Residue changes in an antibody Fv against an N-acetyltransferase from Microbacteriaceae

The target is an N-acetyltransferase from Microbacteriaceae, and the sequence here may be just one domain of it.

Target: MSTMIRNEPGQNRYTIALDDQVAGFADYRLEGSRIVFTRTEVDPRRRKAGLAGALVEYALDDVRTSSALTVVPQCTFVAHFIDAHPDYQELVDRG

Starting binder, an antibody Fv: VH: EVQLEESGGGLVTPGGSLRLSCAASGYSIKDDFMSWVRQTPEKRLEWVAFISFDGSDTSYPDTVKGRFTISRDDAKNTLYLQMSSLQSEDTAMYYCTRWSDKGYDYWGRGTTLTVSS VL: QAVVTQESALTTSPGETVTLTCRSSTGAITEGDDVNWVQEKPDHLFTGLIGAENNRAAGVPVRFSGSLIGGKAALTITGAQTEDEAIYFCALEIDKITVFGGGTKLTVL

The two are predicted to dock like this:
């Protein structure tokens, strides 16, 4: 079983795929120097596999290393993830 | 206002086929995970079909696998359930539903299927 | 094969707090599990109440809350009202299938 997470900037979303089947996404909107995470959806049959956590972790790491963007966690899941992983709070405080 | 409206139910003899439709209005089903759920005459809820947001993945319980096919037409904002080889046990009220982080939060009013000789 | 068990019936009074439970035959329900709560009122009116991480659906009163108690999922109605008289179903996502409980008929007298 292979997991692939990637940014799809043409669709303004990060996607997670299992064995080449897309199983979820994290939507964002770019607003100047801000990236606003608006919606996170994963295959409900796969929620115990930690897909949403892996997807958001990858997305936040990508924002940290590949940009100077400030994260706005409008999506409830992303906000909860940051609360549970305080090292990512610096991305909210960036600006 | 969000609405899901099922249609296509009716009376069918055993072995027959029928297609249910679910038209959405007030929002787009694009990017939603969608399901069909039925309520039996005994008032039990049973999940009968699931389709992923892009249609690439579908699933069914063993009781209907091979007989039921879920599909979606996002351009028409419509979900479908094609049913074949119908038997009396398939008699139920059929609902289309949306699944989100808020659960099964959108439900239609249902359409009745009766399988009787 | 998984069975989801709920109380068949509960009775409460207006203003009281009542808790409905949902148990899985496959083991304790934990924080990573996706538990959904659905309300059925007369004439086949289904309304989603609670979803993943106990998120309330839009328009659902704050008196409805979800939680985990002793390895079971719980729906608590704090200050029940007469319009809360309904059948409540929980749903669990187990191994790529949705399993509904048998429903709890809540009477508010």
């Amino acid at each position: 079983m292979s997991t692939m997470i990637r940014n799809e900037p043409g669709q303004n979303r990060y996607t997670i795929a299992l064995d080449d089947q897309v199983a979820g996404f994290a939507d964002y909107r770019l607003e100047g120097s801000r990236i606003v995470f608006t919606r996170t959806e994963v295959d409900p049959r796969r929620r115990k596999a930690g897909l949403a956590g892996a997807l958001v972790e990858y997305a936040l790491d990508d924002v940290r290393t590949s940009s100077a963007l400030t994260v706005v966690p409008q999506c409830t899941f992303v906000a909860h993830f940051i609360d549970a992983h305080p090292d990512y709070q610096e991305l909210v405080d960036r600006g | 206002e969000v609405q899901l409206e099922e249609s296509g139910g009716g009376l069918v003899t055993p072995g027959g086929s029928l297609r249910l439709s679910c038209a959405a209005s007030g929002y787009s089903i694009k990017d939603d995970f969608m399901s069909w759920v039925r309520q039996t005459p005994e008032k039990r809820l049973e999940w009968v079909a699931f389709i992923s947001f892009d249609g690439s993945d579908t699933s069914y319980p063993d009781t209907v696998k091979g007989r039921f096919t879920i599909s979606r037409d996002d351009a028409k904002n419509t979900l479908y359930l094609q049913m074949s080889s119908l038997q009396s046990e398939d008699t139920a009220m059929y609902y289309c539903t949306r699944w989100s982080d808020k659960g099964y939060d959108y439900w239609g009013r249902g359409t009745t299927l009766t399988v009787s000789s | 094969q998984a069975v989801v068990t709920q109380e068949s019936a509960l009775t409460t009074s207006p203003g009281e707090t009542v808790t409905l439970t949902c148990r899985s035959s496959t083991g304790a329900i934990t924080e990573g599990d996706d538990v959904n709560w659905v309300q059925e009122k007369p004439d086949h009116l289904f309304t989603g109440l609670i979803g993943a991480e106990n998120n309330r659906a839009a328009g659902v009163p704050v008196r409805f809350s979800g939680s985990l108690i002793g390895g079971k999922a719980a729906l608590t109605i704090t200050g029940a009202q007469t319009e809360d008289e309904a059948i409540y179903f929980c749903a669990l996502e187990i191994d790529k299938i949705t399993v509904f409980g048998g429903g709890t008929k809540l009477t508010v007298l």

Every structure and every effect on binding below comes out of a prediction model; none of it has been measured at the bench. Numbering simply runs along each chain, so it won't match the usual antibody schemes.

The first mutant carries three changes: VH D57Y in CDR-H2, VL D33H in CDR-L1 and VL I97L in CDR-L3. Predicted affinity goes down, plainly, so the starting design stays the baseline. There, VH D57 forms a salt bridge with target R45, though it also sits near the like-charged D43. VL D33 packs against K48 and pairs with its charge, while VL I97 has no steady target contact. The model gives no trustworthy pose for the mutant, so its new contacts can't be read. Two acids facing basic residues are gone, which may be part of the problem, but nothing here separates the three changes.

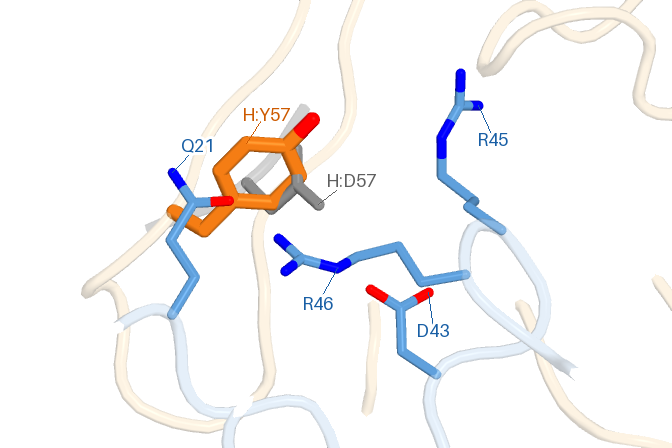
Close-up of VH D57Y with target residues Q21, D43, R45 and R46, the old side chain in gray, the new one in orange and the target in blue. Here and below, any dashes link polar atoms that lie close in one sampled model; the text counts only contacts that most of the models share.

Next is a single change in CDR-H2, VH F53S. After it, the binder is expected to show a large loss in affinity relative to the baseline, so F53 stays. In the baseline this phenylalanine packs on V22 and F25, two nonpolar residues in the target's strands. The mutant's pose is too uncertain to say what S53 touches. The likely reason is simple: serine is small and polar, and it can't replace the greasy surface that the aromatic ring offers V22 and F25. As the only change made, it can be held responsible for the predicted drop.

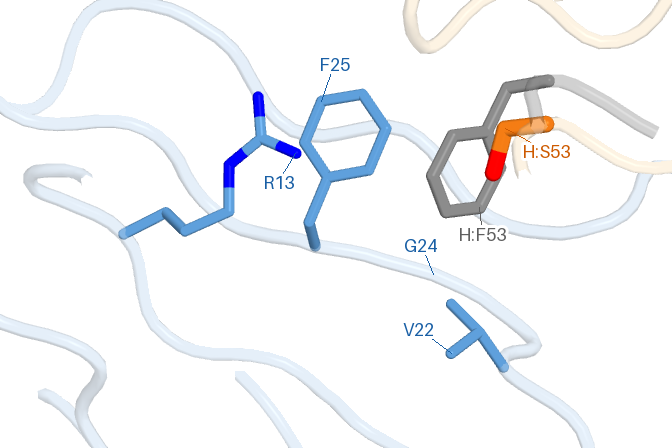
Close-up of VH F53S with target residues R13, V22, G24 and F25.

Now a light-chain change, VL N55Y in CDR-L2. If we introduce it, the model expects much tighter binding, and Y55 becomes part of the new baseline. The contacts don't explain why. N55 has no steady contact with the target, and neither does Y55. An indirect effect, through the shape of the loop or how the binder settles, is possible, but that is a guess. The change stands alone, so the predicted gain does belong to it, even with the mechanism unknown.

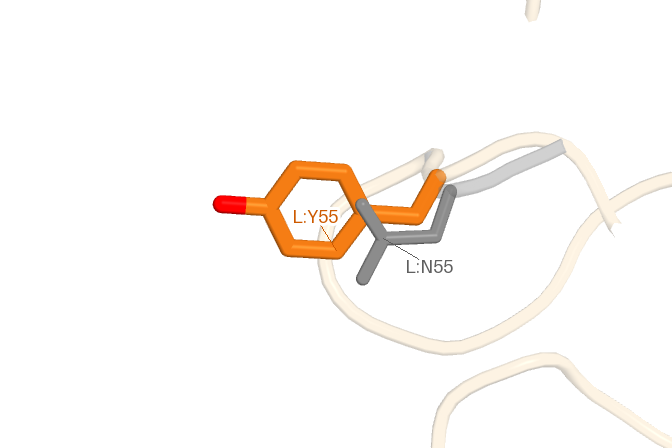
Close-up of VL N55Y, with the old binder laid onto the new pose and no target residue close enough to be drawn.

Back in CDR-H2, the next mutant has VH D57K. Applied to this binder, the change is predicted to be strongly detrimental to binding, and the baseline keeps D57. In that baseline D57 packs on Q21 and forms salt bridges with both R45 and R46, despite having D43 nearby. No reliable pose comes back for K57. Charge is the probable cause: lysine puts a positive group where two arginines had a negative partner. The earlier tyrosine at this position also gave up the acid, although it came with other changes.

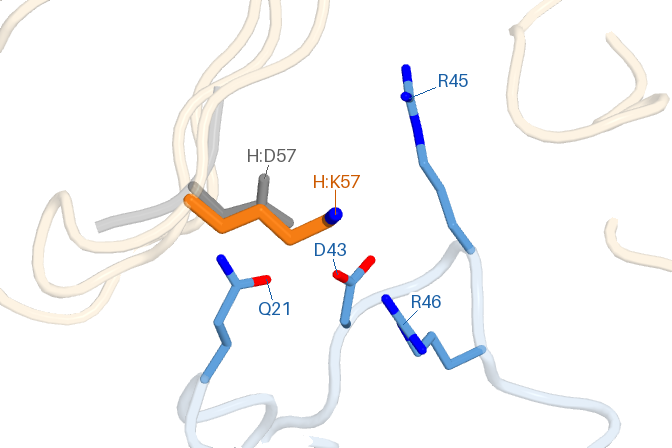
Close-up of VH D57K with target residues Q21, D43, R45 and R46.

The next mutant pairs VH D101N in CDR-H3 with VL K96E in CDR-L3. Predicted affinity is flat, about level with the baseline, and neither change is carried forward. Before, D101 sits near the like-charged E41, and K96 only grazes R45. Afterwards, N101 makes light contact with T40, E41, V42 and R47, while E96 forms a salt bridge with R46. On the other side of the ledger, VL D33 no longer packs on K48. The new charge pair makes sense beside an arginine, but any benefit may be offset elsewhere, and the two changes can't be scored separately.

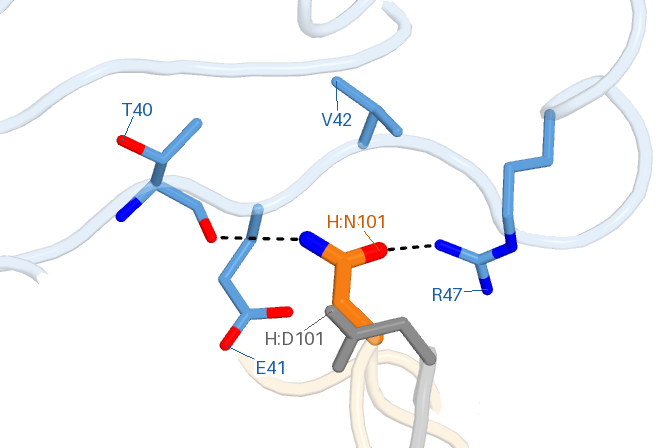
Close-up of VH D101N with target residues T40, E41, V42 and R47.

VL D33E, in CDR-L1, comes next on its own. After this change, the binder is predicted to show parity with the baseline, which keeps D33. The aspartate packs on K48 and forms a salt bridge with it. The glutamate has the same charge on a longer side chain, yet in the model it only brushes K48 and the salt bridge is gone. Since predicted affinity hardly moves, that charge pair probably contributes little.

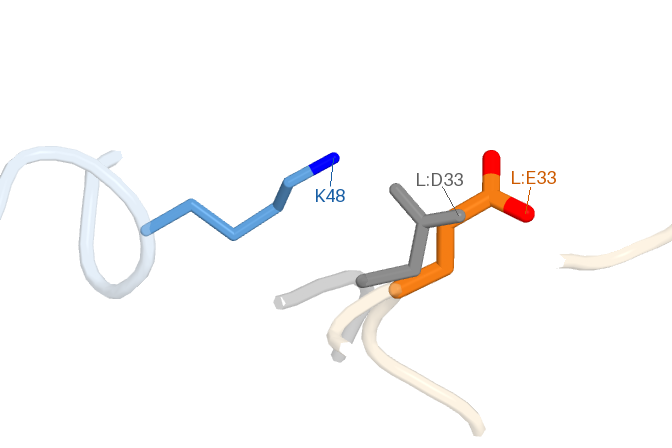
Close-up of VL D33E with target residue K48.

Three changes arrive together in the next mutant: VH S56R in CDR-H2, VL D34N in CDR-L1 and VL K96E in CDR-L3. If we introduce them, we should see tighter binding, by prediction, and all three enter the baseline. S56 loses its backbone hydrogen bond to Q21, and R56 makes only light contact there. D34 had packed on R47 and formed a salt bridge with it. N34 still packs on R47, and its side chain now hydrogen-bonds to the backbone of P44. E96 packs on R45 and forms a salt bridge with R46, where K96 had just skimmed R45. VL E53 also picks up packing and a salt bridge with R47, and VH D101 no longer sits close to E41. An acid at position 96 suits this arginine-rich loop, but the gain belongs to the set, not to any one member.

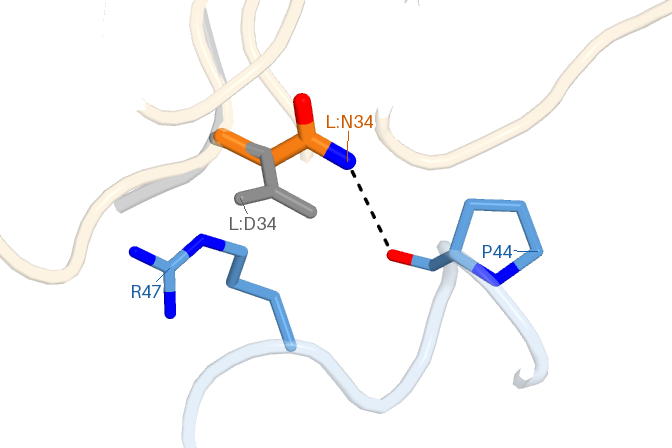
Close-up of VL D34N with target residues P44 and R47.

The next mutant combines VH D32V in CDR-H1 with VL G32I and VL N34L, both in CDR-L1. Together they are predicted to be strongly detrimental to binding, so none is kept. D32 had a salt bridge with R39, and V32 merely grazes that residue. N34 gives up its hydrogen bond to the P44 backbone, although L34 still packs on P44 and R47. I32 touches K48 lightly, much as G32 touched R47 and K48. VH D57 gains a salt bridge with R46, and VH R98 moves away from the like-charged R39, but neither rescues the prediction. The plausible reading is that nonpolar side chains can't replace the lost charge pair and hydrogen bond; which loss matters more is unresolved.

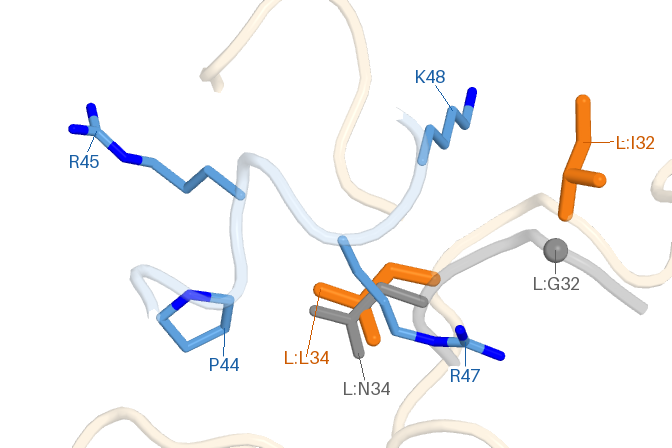
Close-up of VL N34L and VL G32I with target residues P44, R45, R47 and K48.

Another triple follows: VH D31E in CDR-H1, VH F50Y in CDR-H2 and VL D33G in CDR-L1. Predicted affinity goes down by a large margin, and the baseline is unchanged. It has D31 in a salt bridge with R13, packed on F25 and hydrogen-bonded through its backbone to R39, with D27 as a like-charged neighbor. F50 packs on P44 and R45, and D33 pairs with K48. The mutant has no dependable pose. Glutamate keeps the charge of D31, so charge alone can't explain the result; its extra length might disturb a crowded spot, but the other two changes could equally be involved.

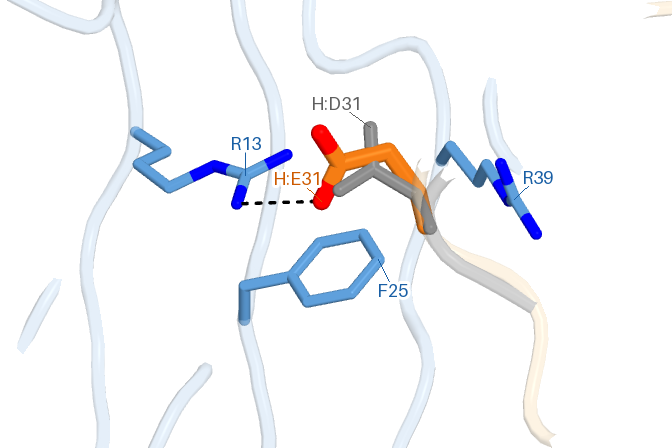
Close-up of VH D31E with target residues R13, F25 and R39.

A related pair comes next, VH D31N and VH F50Y. After these changes, the binder is predicted to suffer a large loss in affinity against the baseline, and both are dropped. This time the contacts are visible. N31 still packs on F25 and hydrogen-bonds to R13, but the salt bridge and the backbone hydrogen bond to R39 are gone. Y50 gains a hydrogen bond to D43 and keeps its packing on R45, while losing P44. Asparagine has no charge to offer R13, which probably hurts, but F50Y is present in both D31 mutants, so the blame can't be divided.

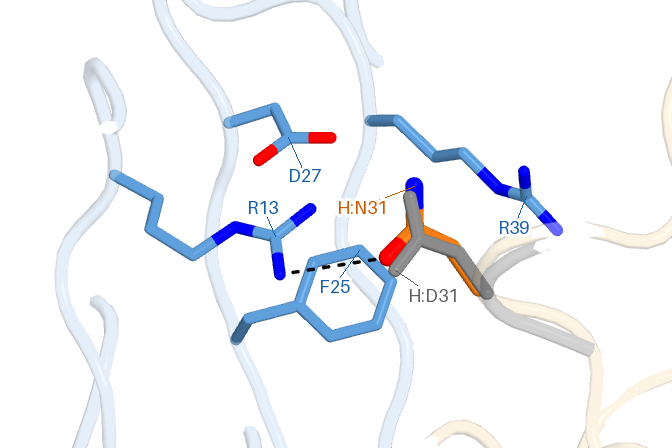
Close-up of VH D31N with target residues R13, F25, D27 and R39.

Two light-chain changes follow, VL E53D in CDR-L2 and VL E93V in CDR-L3. With both introduced, the model expects tighter binding, and both join the baseline. D53 keeps the salt bridge with R47 but no longer packs on it. V93 packs on R45 just as E93 did. VH D57 regains a salt bridge with R46. Keeping an acid opposite R47 is sensible chemistry, but the direct contacts barely improve, so they explain the gain only in part, and the two changes aren't separated.

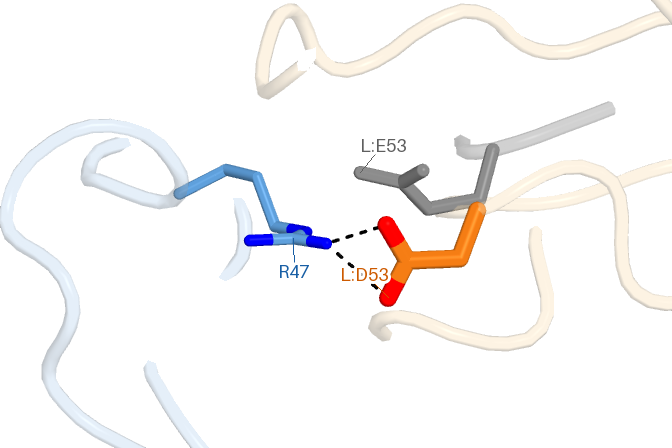
Close-up of VL E53D with target residue R47.

Now VL G32V in CDR-L1, alone. Applied to this binder, it is predicted to be neutral for binding the target, and G32 remains. The glycine only skims R47 and K48, whereas V32 packs on K48. That extra contact seems to buy nothing, perhaps because a small nonpolar side chain has little to offer a charged lysine.

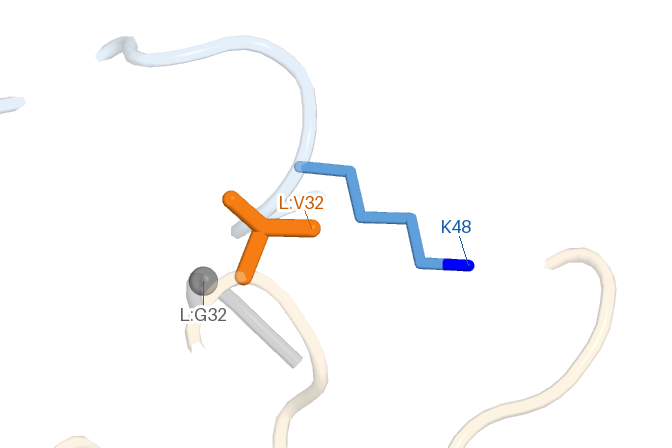
Close-up of VL G32V with target residue K48.

In CDR-H3, the next mutant has VH S100G. Predicted affinity stays flat, so S100 remains in the baseline. S100 makes light contact with E41 and P44, and G100 keeps only the touch on E41. The side chain was doing little at the interface, which probably explains why removing it costs so little.

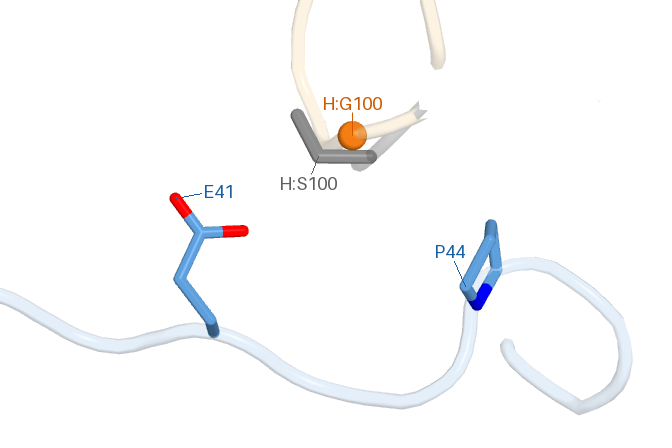
Close-up of VH S100G with target residues E41 and P44.

The next mutant makes three heavy-chain changes: F33A in CDR-H1, plus S100P and D101G in CDR-H3. After them, the binder is predicted to show a large loss in affinity, and none is kept. F33 packs across E41, V42, D43 and P44, the broadest packing of any binder residue here. S100 and D101 make only light contacts, D101 with V42, P44 and R47. The model can't place this mutant with confidence. Alanine is far too small to cover what F33 covers, which makes it the likeliest culprit, though the proline and glycine may also disturb CDR-H3.

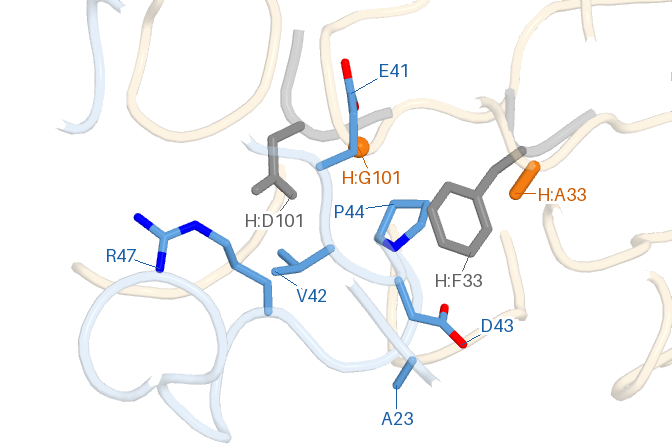
Close-up of VH F33A and VH D101G, with the variant laid onto the earlier design's pose and target residues A23, E41, V42, D43, P44 and R47.

VH S100G returns, this time with VH D101N. With both in place, the model expects steady binding, and the baseline doesn't change. G100 again just touches E41. N101 gains two hydrogen bonds, one from its side chain to the backbone of T40 and one from its own backbone to E41. On paper that beats the light contacts of D101, yet predicted affinity doesn't follow. The contacts don't say why; polar bonds near a surface often gain little because they replace bonds to water.

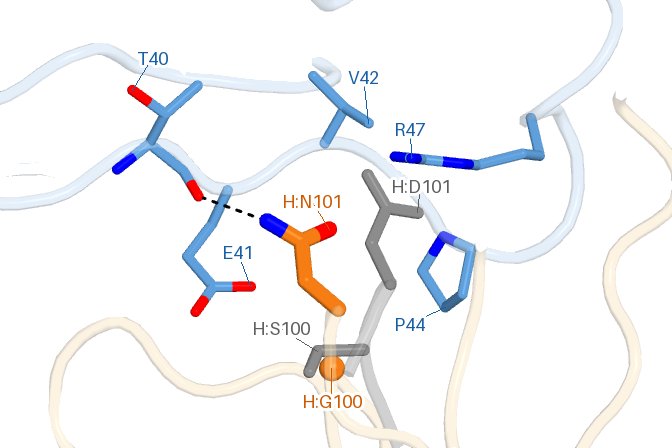
Close-up of VH D101N and VH S100G with target residues T40, E41, V42, P44 and R47.

The next set is VH F33Y in CDR-H1, VH F50L in CDR-H2 and VL G32Y in CDR-L1. Applied together, they are predicted to be strongly detrimental to binding, so all three are discarded. In the baseline F33 has its broad packing on E41 through P44, F50 packs on D43, P44 and R45, and G32 makes light contact with R47 and K48. No firm pose emerges for the mutant. Tyrosine keeps the ring but adds a polar hydroxyl, which may not suit the packed position of F33, while leucine gives up the ring of F50. The three effects remain tangled.

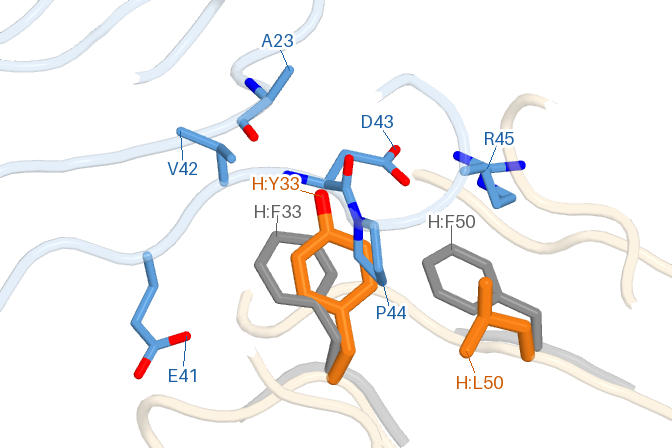
Close-up of VH F33Y and VH F50L, with the variant laid onto the earlier design's pose and target residues A23, E41, V42, D43, P44 and R45.

Another mutant at the same CDR-H1 position has VH F33M, together with VH K102R in CDR-H3. Predicted affinity drops sharply, and the baseline holds. K102 only grazes E41, and arginine keeps its positive charge, so F33M is the more likely source of the trouble. Methionine is nonpolar but has no ring, and may not fill the same surface. With the pose unresolved, that remains an inference.

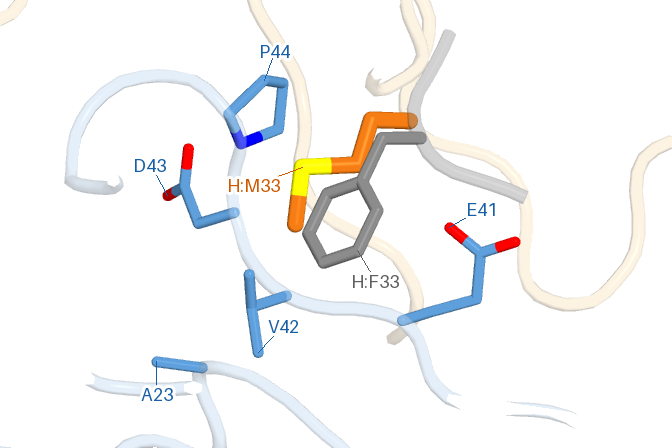
Close-up of VH F33M with target residues A23, E41, V42, D43 and P44.

Last comes VH F33L with VH R56N in CDR-H2. After these changes, the binder is predicted to show a large loss in affinity, and neither is kept. Here the pose can be read: L33 still packs on D43 and P44 but no longer on E41 and V42. N56 touches Q21 as lightly as R56 did. Elsewhere, D31 loses its backbone hydrogen bond to R39 and its proximity to D27, and F50 stops packing on P44, while F53 adds A23 and G24. Leucine's smaller, ringless side chain probably covers too little, though R56N can't be formally excluded.

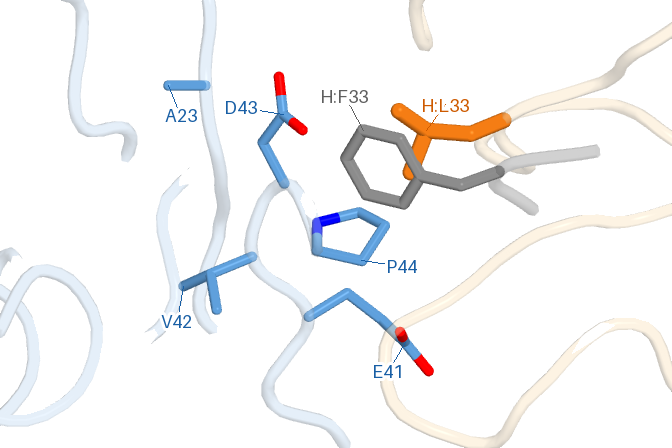
Close-up of VH F33L with target residues A23, E41, V42, D43 and P44.

So the best design overall is the baseline set by VL E53D and E93V. It differs from the start by VH S56R and by VL D34N, E53D, N55Y, E93V and K96E, and its predicted affinity is far better than the starting design's.

Final binder: VH: EVQLEESGGGLVTPGGSLRLSCAASGYSIKDDFMSWVRQTPEKRLEWVAFISFDGRDTSYPDTVKGRFTISRDDAKNTLYLQMSSLQSEDTAMYYCTRWSDKGYDYWGRGTTLTVSS VL: QAVVTQESALTTSPGETVTLTCRSSTGAITEGDNVNWVQEKPDHLFTGLIGADNYRAAGVPVRFSGSLIGGKAALTITGAQTEDEAIYFCALVIDEITVFGGGTKLTVL

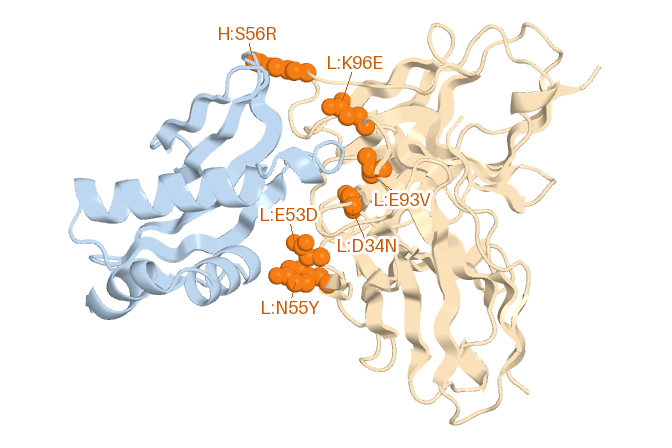
The whole final complex, with the target in pale blue, the binder in pale orange and the side chains that differ from the start as orange spheres.

What does this target want from a binder? On the heavy chain, the predictions favor a phenylalanine at 33, against E41, V42, D43 and P44. Alanine, tyrosine, methionine and leucine all fare far worse there, though always alongside other changes. F53 should stay aromatic and nonpolar against V22 and F25, and the serine result is clean. F50 looks worth keeping on D43, P44 and R45, but its tyrosine and leucine versions were never tested alone.

Charge comes next. The target's R45, R46, R47 and K48 favor acids opposite them. VH D57 is the clearest case, since lysine alone is predicted to be very costly. VL E96 and D53 fit the same pattern, but their gains came in groups. VH D31 and D32 face R13 and R39, and the predictions favor leaving both as aspartate, with the caveat that every change there had company. Not every acid matters equally: VL D33 can become glutamate at no predicted cost.

At VL 34, an asparagine that reaches the P44 backbone looks better than a leucine, again from grouped changes. VL Y55 is worth keeping on the strength of its own predicted gain, even without a contact to explain it. VL 32 tolerates valine, and VH S100 tolerates glycine, as does the pair of S100G with D101N, so these spots offer little leverage.

The things to avoid, then, are positive charge at VH 57, a small polar residue at VH 53, and any trimming or added polarity at VH 33. It also pays not to count contacts too eagerly, because several mutants here gain some without any predicted improvement in binding.